# Nanobody design against a Peribacillus recombinase family protein

Target sequence: MLIKTVAIYNRISRDNNESEDVLLNHRTITKRLCESKSYKYKLYEEIESGGKFEERKVLLQLLKDIAQGLYDGLVVVELSRIARDNLYSQMIAKVLEENDVPIITPSRIFNLNDESDRFMFDVSLTFI

Starting nanobody, numbered sequentially along the chain: EVQLVESGGGLVQAGGSLRLSCVASGITRIDDILAWYRQPPGNERDWVATILAQYTILADSVKGRFTVSRDNAKNTLYLQMNSLEPEDTATYYCWDIDSDIWGQGTLVTVSS

Predicted structure:
Amino acid sequence: MLIKTVAIYNRISRDNNESEDVLLNHRTITKRLCESKSYKYKLYEEIESGGKFEERKVLLQLLKDIAQGLYDGLVVVELSRIARDNLYSQMIAKVLEENDVPIITPSRIFNLNDESDRFMFDVSLTFI
Amino acid sequence: EVQLVESGGGLVQAGGSLRLSCVASGITRIDDILAWYRQPPGNERDWVATILAQYTILADSVKGRFTVSRDNAKNTLYLQMNSLEPEDTATYYCWDIDSDIWGQGTLVTVSS
Repeated sequence: MLIKTVAIYNRISRDNNESEDVLLNHRTITKRLCESKSYKYKLYEEIESGGKFEERKVLLQLLKDIAQGLYDGLVVVELSRIARDNLYSQMIAKVLEENDVPIITPSRIFNLNDESDRFMFDVSLTFI
Repeated sequence: EVQLVESGGGLVQAGGSLRLSCVASGITRIDDILAWYRQPPGNERDWVATILAQYTILADSVKGRFTVSRDNAKNTLYLQMNSLEPEDTATYYCWDIDSDIWGQGTLVTVSS
């Protein structure tokens, strides 16, 4: 599948003592990846704090946009930033799988319709 | 402008059932991301369920007892609550995530 238009998802958590500098670094990494591959992209960025429902708003908008067919891929700095969502991990996997949207990281591309890659995503949810 | 109105709350015996409704107004809101939350007396709001397009997810505490559905023609989100327990006593709220609009809430009281 040819990847042309992607969403970038960057998330940090105040509970993990992550500063805005971490978000800026992840933004730089993911933007550079997209530029190196000539992807058109839109940024979705989220700062989670204290388990409040409002910090999920950007993720859910991203999933809605993916379900509407707006993107060929989802770019994250590492798999854990999308795979380890305590509330929505199963919905994330289902939306990506059903819409054939791979997860793109600097190190590799994960296709959740591939059993090995789906297992890697699932292991990240359960045991990492 | 989006408005949300919950209904269907009331007093019910443990083991009983209720169906809550959340009617959304605002003609462009049919595909909005909607959620059910509940606030037990004296406690914080707890997430109950989210519906996004055809996808739904429920909190572990209500899985198998509650179901969520949407009637797009009526712009209505439903929460079917079965096998109710006293711990389900709460004010139930509907939330439109896109607009950050909450309904006024509907009180559910489950007596033992």

All structures and binding effects here are computed estimates, and none has been tested experimentally.

## 1. Asp100 to Glu

Q: Asp100, in the binder's CDR3, only grazes target Lys57. What is the net effect on binding when the parent, meaning the best design so far, takes Glu here?

A: No net effect is predicted, so the parent stays. The longer Glu packs against Lys57 and forms a salt bridge, while binder Trp47 trades target Leu87 for Phe53. Exposed salt bridges often add little, since water already stabilizes both charges.

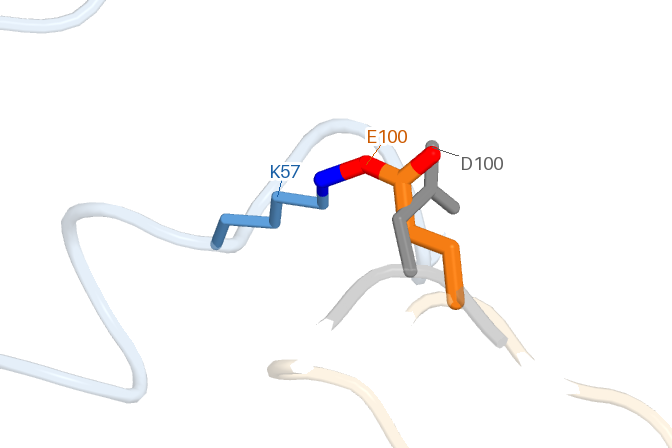
Asp100 to Glu beside Lys57, with the old side chain gray, the new one orange and target residues blue. The close-ups each come from a single predicted structure, whose polar contacts are dashed; the text counts only contacts that most of the models share.

## 2. Thr50 to Ser

Q: Binder Thr50, in CDR2, packs against target Tyr88 and hydrogen-bonds to it. Imagine a mutant with Ser instead. How would its affinity compare?

A: Predicted affinity is lower, and Thr stays. The mutant has no reliable placement on the target, so its contacts are uncertain. Ser retains the hydroxyl, which suggests that Thr's methyl group matters for packing or for orienting the bond.

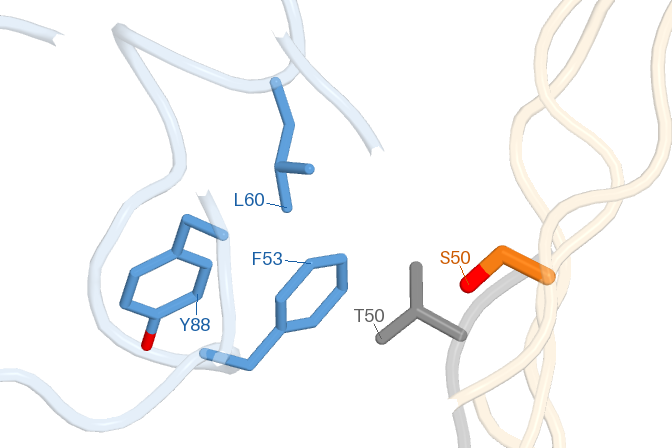
Thr50 to Ser, with target Phe53, Leu60 and Tyr88.

## 3. Arg29 to Leu

Q: Arg29, in the binder's CDR1, makes no lasting contact with the target. Does Leu here make a worse binder?

A: No, it is predicted to bind better and becomes the parent. Leu29 makes no lasting contact either, so the contacts do not explain the gain.

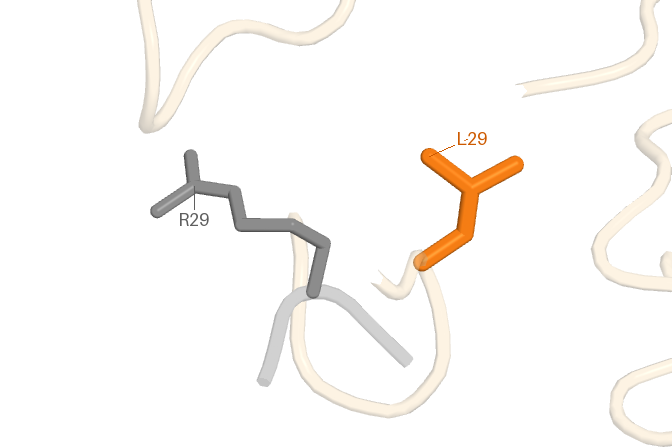
Arg29 to Leu, with no target residue near enough to draw.

## 4. Ala53 to Leu

Q: Binder Ala53, in CDR2, just brushes target Ala67. Which way does affinity move with Leu?

A: Upward, in the prediction, and Leu53 is carried forward. It lies against target Lys64, Ala67 and Gln68. The larger nonpolar side chain probably covers helix surface that Ala cannot reach.

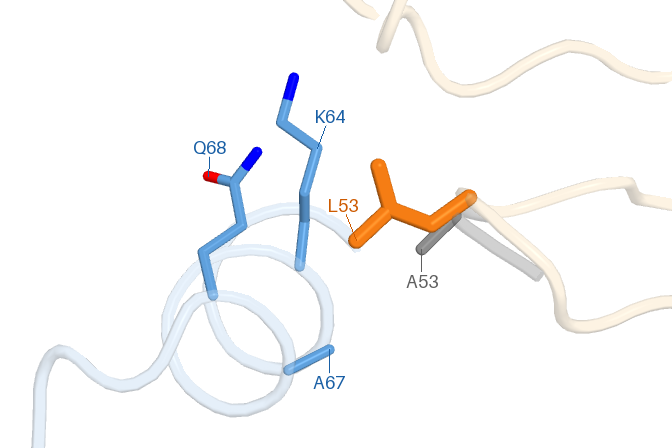
Ala53 to Leu, with target Lys64, Ala67 and Gln68.

## 5. Asp31 to Glu

Q: In the parent, CDR1 residue Asp31 makes a backbone hydrogen bond with target Lys64. What is the net effect of substituting Glu?

A: Essentially none is predicted, and Asp stays. Glu keeps both the bond and the negative charge, so its extra length seems to offer nothing.

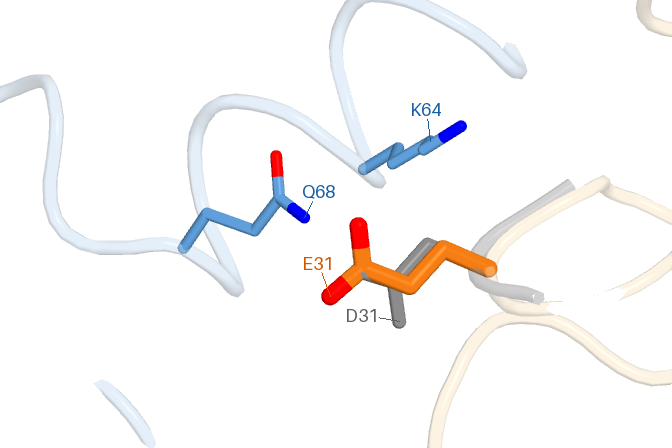
Asp31 to Glu, with target Lys64 and Gln68.

## 6. Asp32 to His and Ile57 to Ala

Q: Binder Asp32 (CDR1) grazes target Lys64, and binder Ile57 (CDR2) rests on target Met91. Imagine His at 32 and Ala at 57. How would affinity compare?

A: Modelled affinity is higher, and both substitutions join the parent. His32 still only grazes Lys64, while Ala57 meets target Tyr88 as well as Met91. Binder Trp47 gains a hydrogen bond to Tyr88, and binder Leu53 loses target Ala67. The smaller Ala may let Tyr88 settle closer, but neither substitution is tested alone.

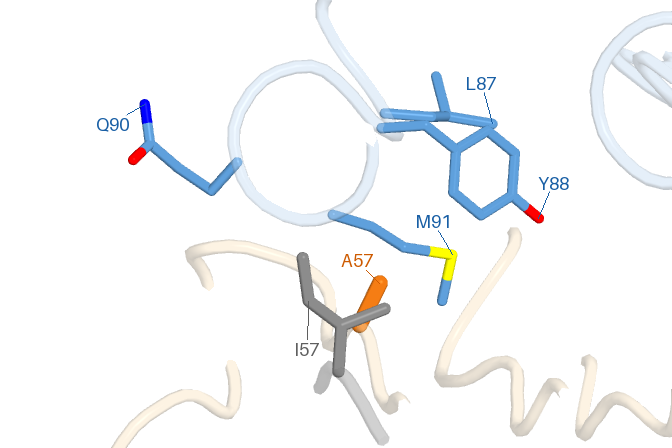
Ile57 to Ala, with target Leu87, Tyr88, Gln90 and Met91.

## 7. Leu52 to Ser

Q: Binder Leu52, in CDR2, nestles among target Leu60, Leu63, Lys64 and Met91. Is the Ser mutant a worse binder?

A: Yes, it is predicted to bind far worse, and Leu stays. Ser52 holds no steady contact, and the binder adopts a different pose. A small polar residue probably cannot fill this largely hydrophobic site, which appears to anchor the complex.

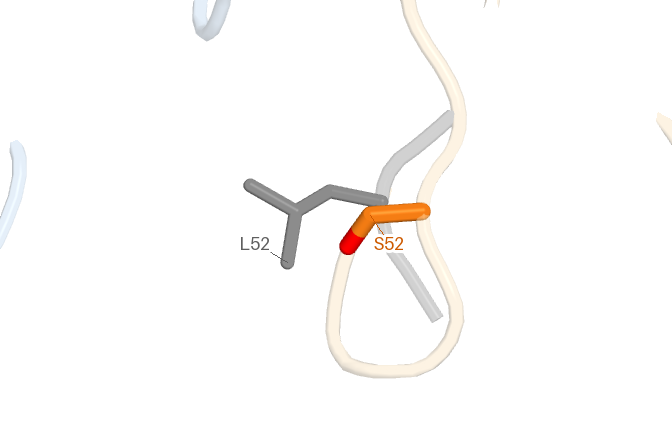
Leu52 to Ser, with the parent overlaid on the mutant's pose and no target residue near enough to draw.

## 8. Thr56 to Ser

Q: Binder Thr56, in CDR2, lightly touches target Met91. In which direction does affinity move with Ser?

A: Predicted affinity stays put, so the parent is unchanged. Ser makes the same faint contact. Unlike at position 50, the methyl group seems dispensable, probably because it does little packing here.

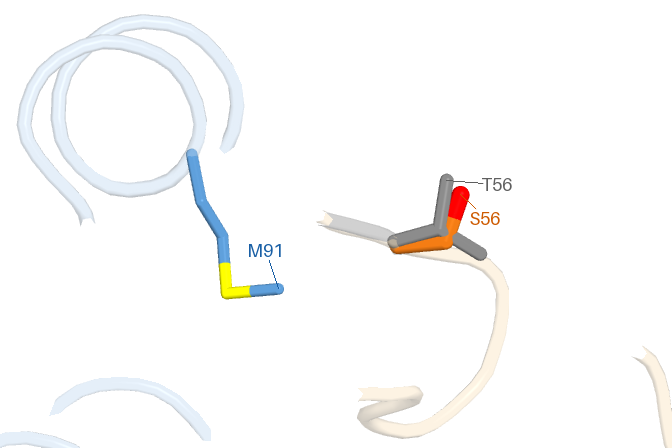
Thr56 to Ser, beside target Met91.

## 9. Ile97 to Leu

Q: Binder Ile97, in CDR3, leans on target Lys57. What is the net effect of Leu on binding?

A: The prediction shows no net effect, and Ile stays. Leu touches target Leu60 as well as Lys57, and binder Arg45 picks up target Phe53. The two isomers apparently serve equally well, despite the added contacts.

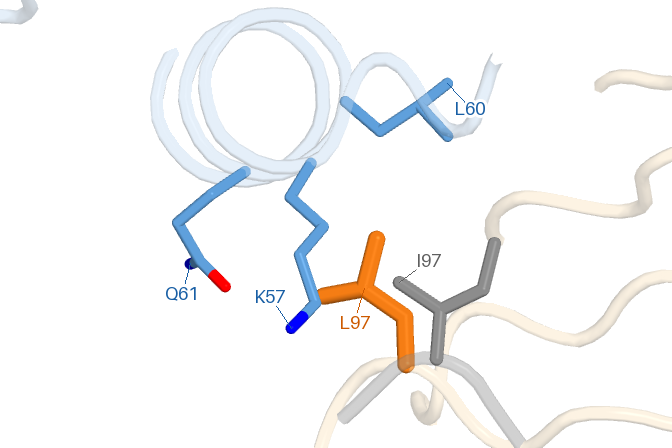
Ile97 to Leu, with target Lys57, Leu60 and Gln61.

## 10. Leu53 to Met

Q: Binder Leu53 now lies against target Lys64 and Gln68. Imagine Met in its place. How would affinity compare?

A: Computed affinity is comparable, and Leu remains. Met keeps Gln68 and exchanges Lys64 for target Ala67. Either nonpolar chain seems long enough to cover this patch.

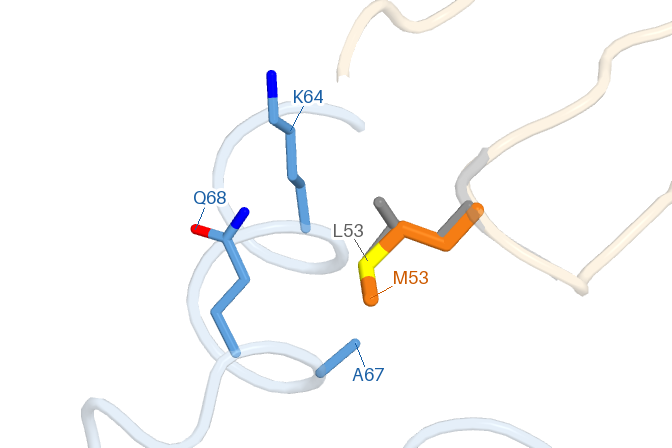
Leu53 to Met, with target Lys64, Ala67 and Gln68.

## 11. Ile33 to His and Thr50 to Asp

Q: Binder Ile33 (CDR1) contacts target Leu60 and Lys64. Binder Thr50 packs against target Leu60 and Tyr88, hydrogen-bonding to the latter. Is a mutant with His33 and Asp50 a worse binder?

A: Yes, far worse by prediction, and both are dropped. The pose shifts, putting His33 on target Leu87 and Tyr88, and Asp50 on Leu87 and Met91. Tyr88 loses its hydrogen bonds to binder positions 47 and 50. More polar residues probably suit the surface around Leu60 poorly, though their separate effects are unknown.

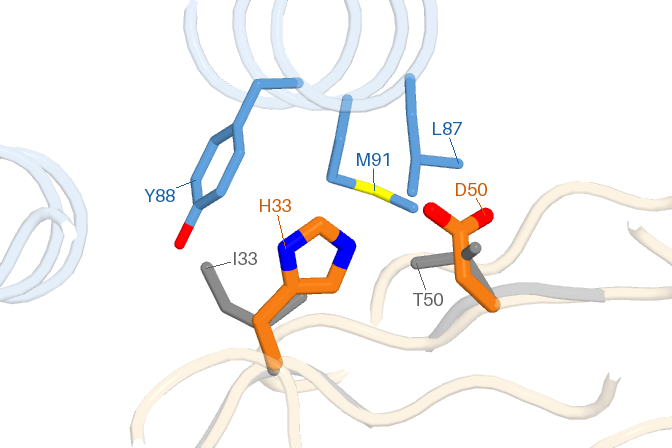
Ile33 to His and Thr50 to Asp, with target Leu87, Tyr88 and Met91 and the parent overlaid on the mutant's pose.

## 12. Thr50 to Asp and Leu52 to Tyr

Q: Binder Thr50 engages target Leu60 and Tyr88, while binder Leu52 sits among target Leu60, Leu63, Lys64 and Met91. Which way does affinity move with Asp50 and Tyr52?

A: Sharply downward, in the model, so the parent stands. Asp50 scarcely reaches Tyr88, and Tyr52 keeps only Lys64. Binder Trp47 loses its hydrogen bond to Tyr88, and binder Asp100 loses the salt bridge it makes with target Lys57 in this parent. Tyr may be too bulky, Asp may be costly to bury, or both.

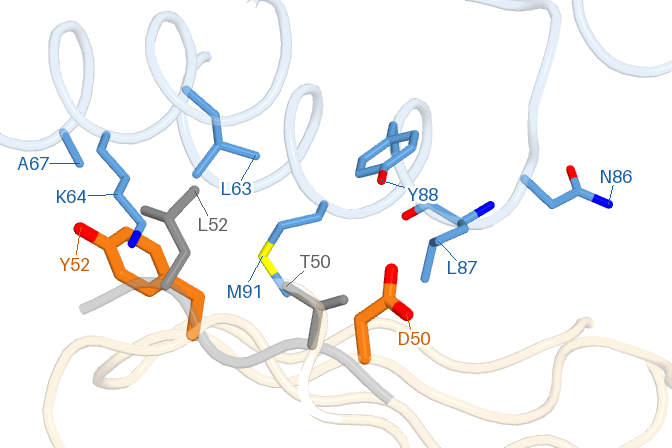
Thr50 to Asp and Leu52 to Tyr, with target residues including Leu63, Lys64, Tyr88 and Met91.

## 13. Ile33 to Gly and Asp100 to Tyr

Q: Binder Ile33 packs against target Leu60 and Lys64, and binder Asp100 pairs with target Lys57. What is the net effect of Gly33 together with Tyr100?

A: A net loss in binding is predicted, and neither is kept. Gly33 makes no lasting contact. Tyr100 lies against target Phe53 and Glu55 and hydrogen-bonds to the Phe53 backbone. The pose shifts, breaking the bonds from binder Trp47 and Thr50 to target Tyr88. The new contacts apparently cannot offset the losses, but either substitution could be responsible.

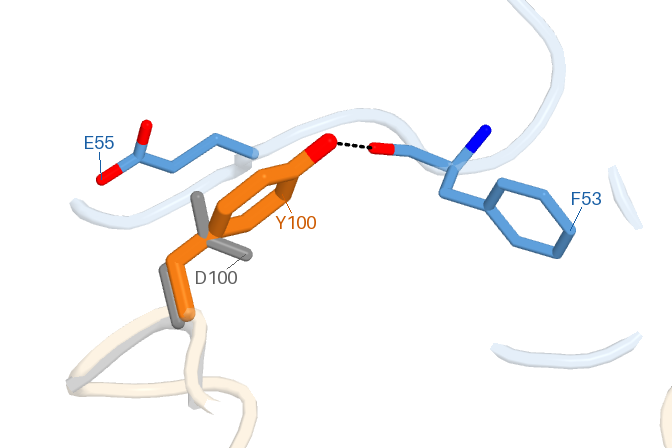
Asp100 to Tyr, with target Phe53 and Glu55 and the parent overlaid on the mutant's pose.

## 14. Leu52 to Asp

Q: Binder Leu52 contacts target Leu60, Leu63, Lys64 and Met91. Imagine a mutant differing only by Asp here. How would its affinity compare?

A: Predicted affinity is much lower, and Leu stays. No trustworthy pose emerges, so the contacts are unknown. Although Lys64 offers an opposite charge, the results with Asp and Ser together suggest that this site needs hydrophobic packing.

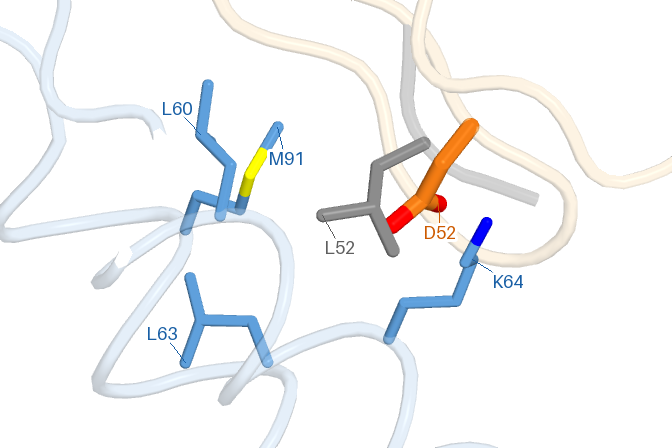
Leu52 to Asp laid onto the parent's pose, with target Leu60, Leu63, Lys64 and Met91.

## 15. Tyr55 to Ile

Q: Binder Tyr55, in CDR2, lies along target Met91, Lys94, Val95 and Glu98, and hydrogen-bonds to Glu98 and Asn99. Does Ile make a worse binder?

A: Yes, it is expected to bind worse, and Tyr stays. Ile keeps those packing partners and adds target Ala67, but makes neither hydrogen bond. The pose shifts, and binder Trp47 and Thr50 lose their bonds to target Tyr88. Tyr's ring and hydroxyl probably help hold the binder in register.

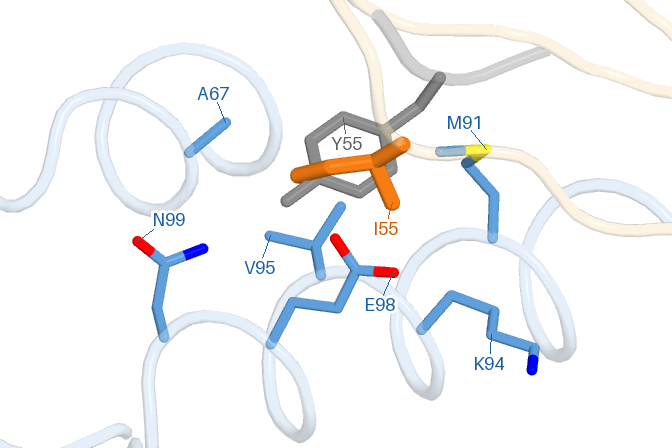
Tyr55 to Ile, with target Ala67, Met91, Lys94, Val95, Glu98 and Asn99.

## 16. Leu53 to Tyr and Asp98 to Asn

Q: Binder Leu53 rests on target Lys64 and Gln68, and binder Asp98 (CDR3) forms a salt bridge with Lys64. Which way does affinity move with Tyr53 and Asn98?

A: Steeply downward, by prediction, and neither is adopted. Tyr53 contacts target Ala67 and Gln68, hydrogen-bonding to Gln68, while neutral Asn98 hardly reaches Lys64. The pose shifts, and Lys64 also loses its hydrogen bond to binder Asp31 and its packing with Ile33. Removing the charge is a plausible cause, but Tyr's bulk could contribute.

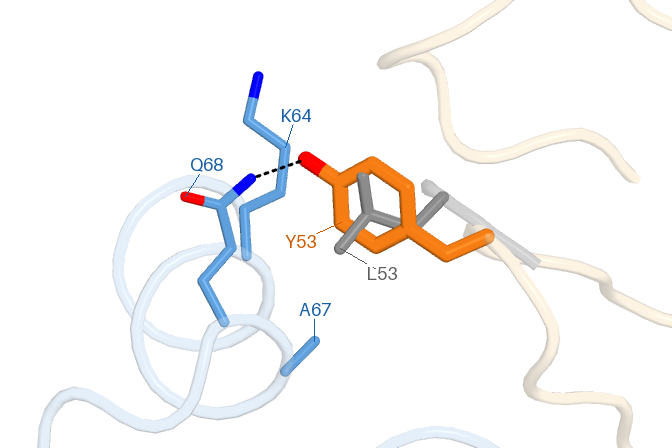
Leu53 to Tyr, with target Lys64, Ala67 and Gln68.

## What this target wants from a binder

The best design is the mutant from trial 6, combining Arg29 to Leu, Asp32 to His, Ala53 to Leu and Ile57 to Ala. It is predicted to bind far better than the starting nanobody, with a confidently modelled interface.

Final sequence: EVQLVESGGGLVQAGGSLRLSCVASGITLIDHILAWYRQPPGNERDWVATILLQYTALADSVKGRFTVSRDNAKNTLYLQMNSLEPEDTATYYCWDIDSDIWGQGTLVTVSS

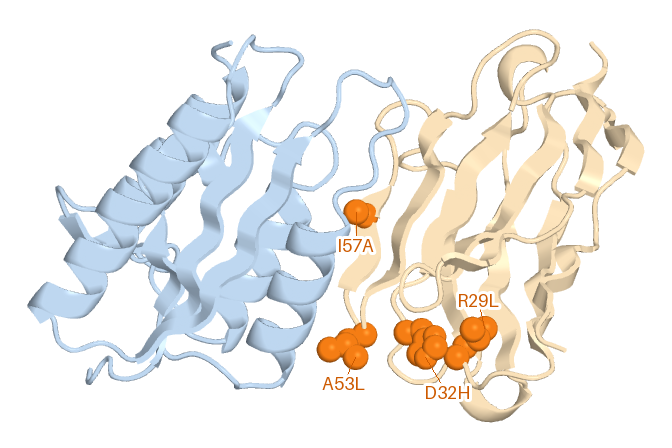
The whole final complex, with the target pale blue, the binder pale orange and side chains that differ from the start as orange spheres.

The predictions favor an interface centered on CDR2. Binder position 52 needs a hydrophobic residue like Leu against target Leu60, Leu63, Lys64 and Met91. Position 50 prefers Thr, bonded to target Tyr88 alongside binder Trp47. Position 55 prefers Tyr, which both packs and bonds to target Glu98 and Asn99. Leu or Met suits position 53, and Leu29 is favored without any steady contact.

Around this core, the favored design has Ile33 on target Leu60, Ala57 on target Tyr88 and Met91, and Asp98 and Asp100 paired with target Lys64 and Lys57 respectively. Support for these choices comes from combined substitutions and is less certain. Binder Tyr37, Trp95 and Trp102 surround target Phe53 but are never varied.

Conservative swaps at binder positions 31, 56, 97 and 100 change little. The predictions argue against small polar or charged residues at 52, Ser at 50 and Ile at 55, and they suggest caution with any substitution that disturbs the contacts around target Lys64 or Tyr88.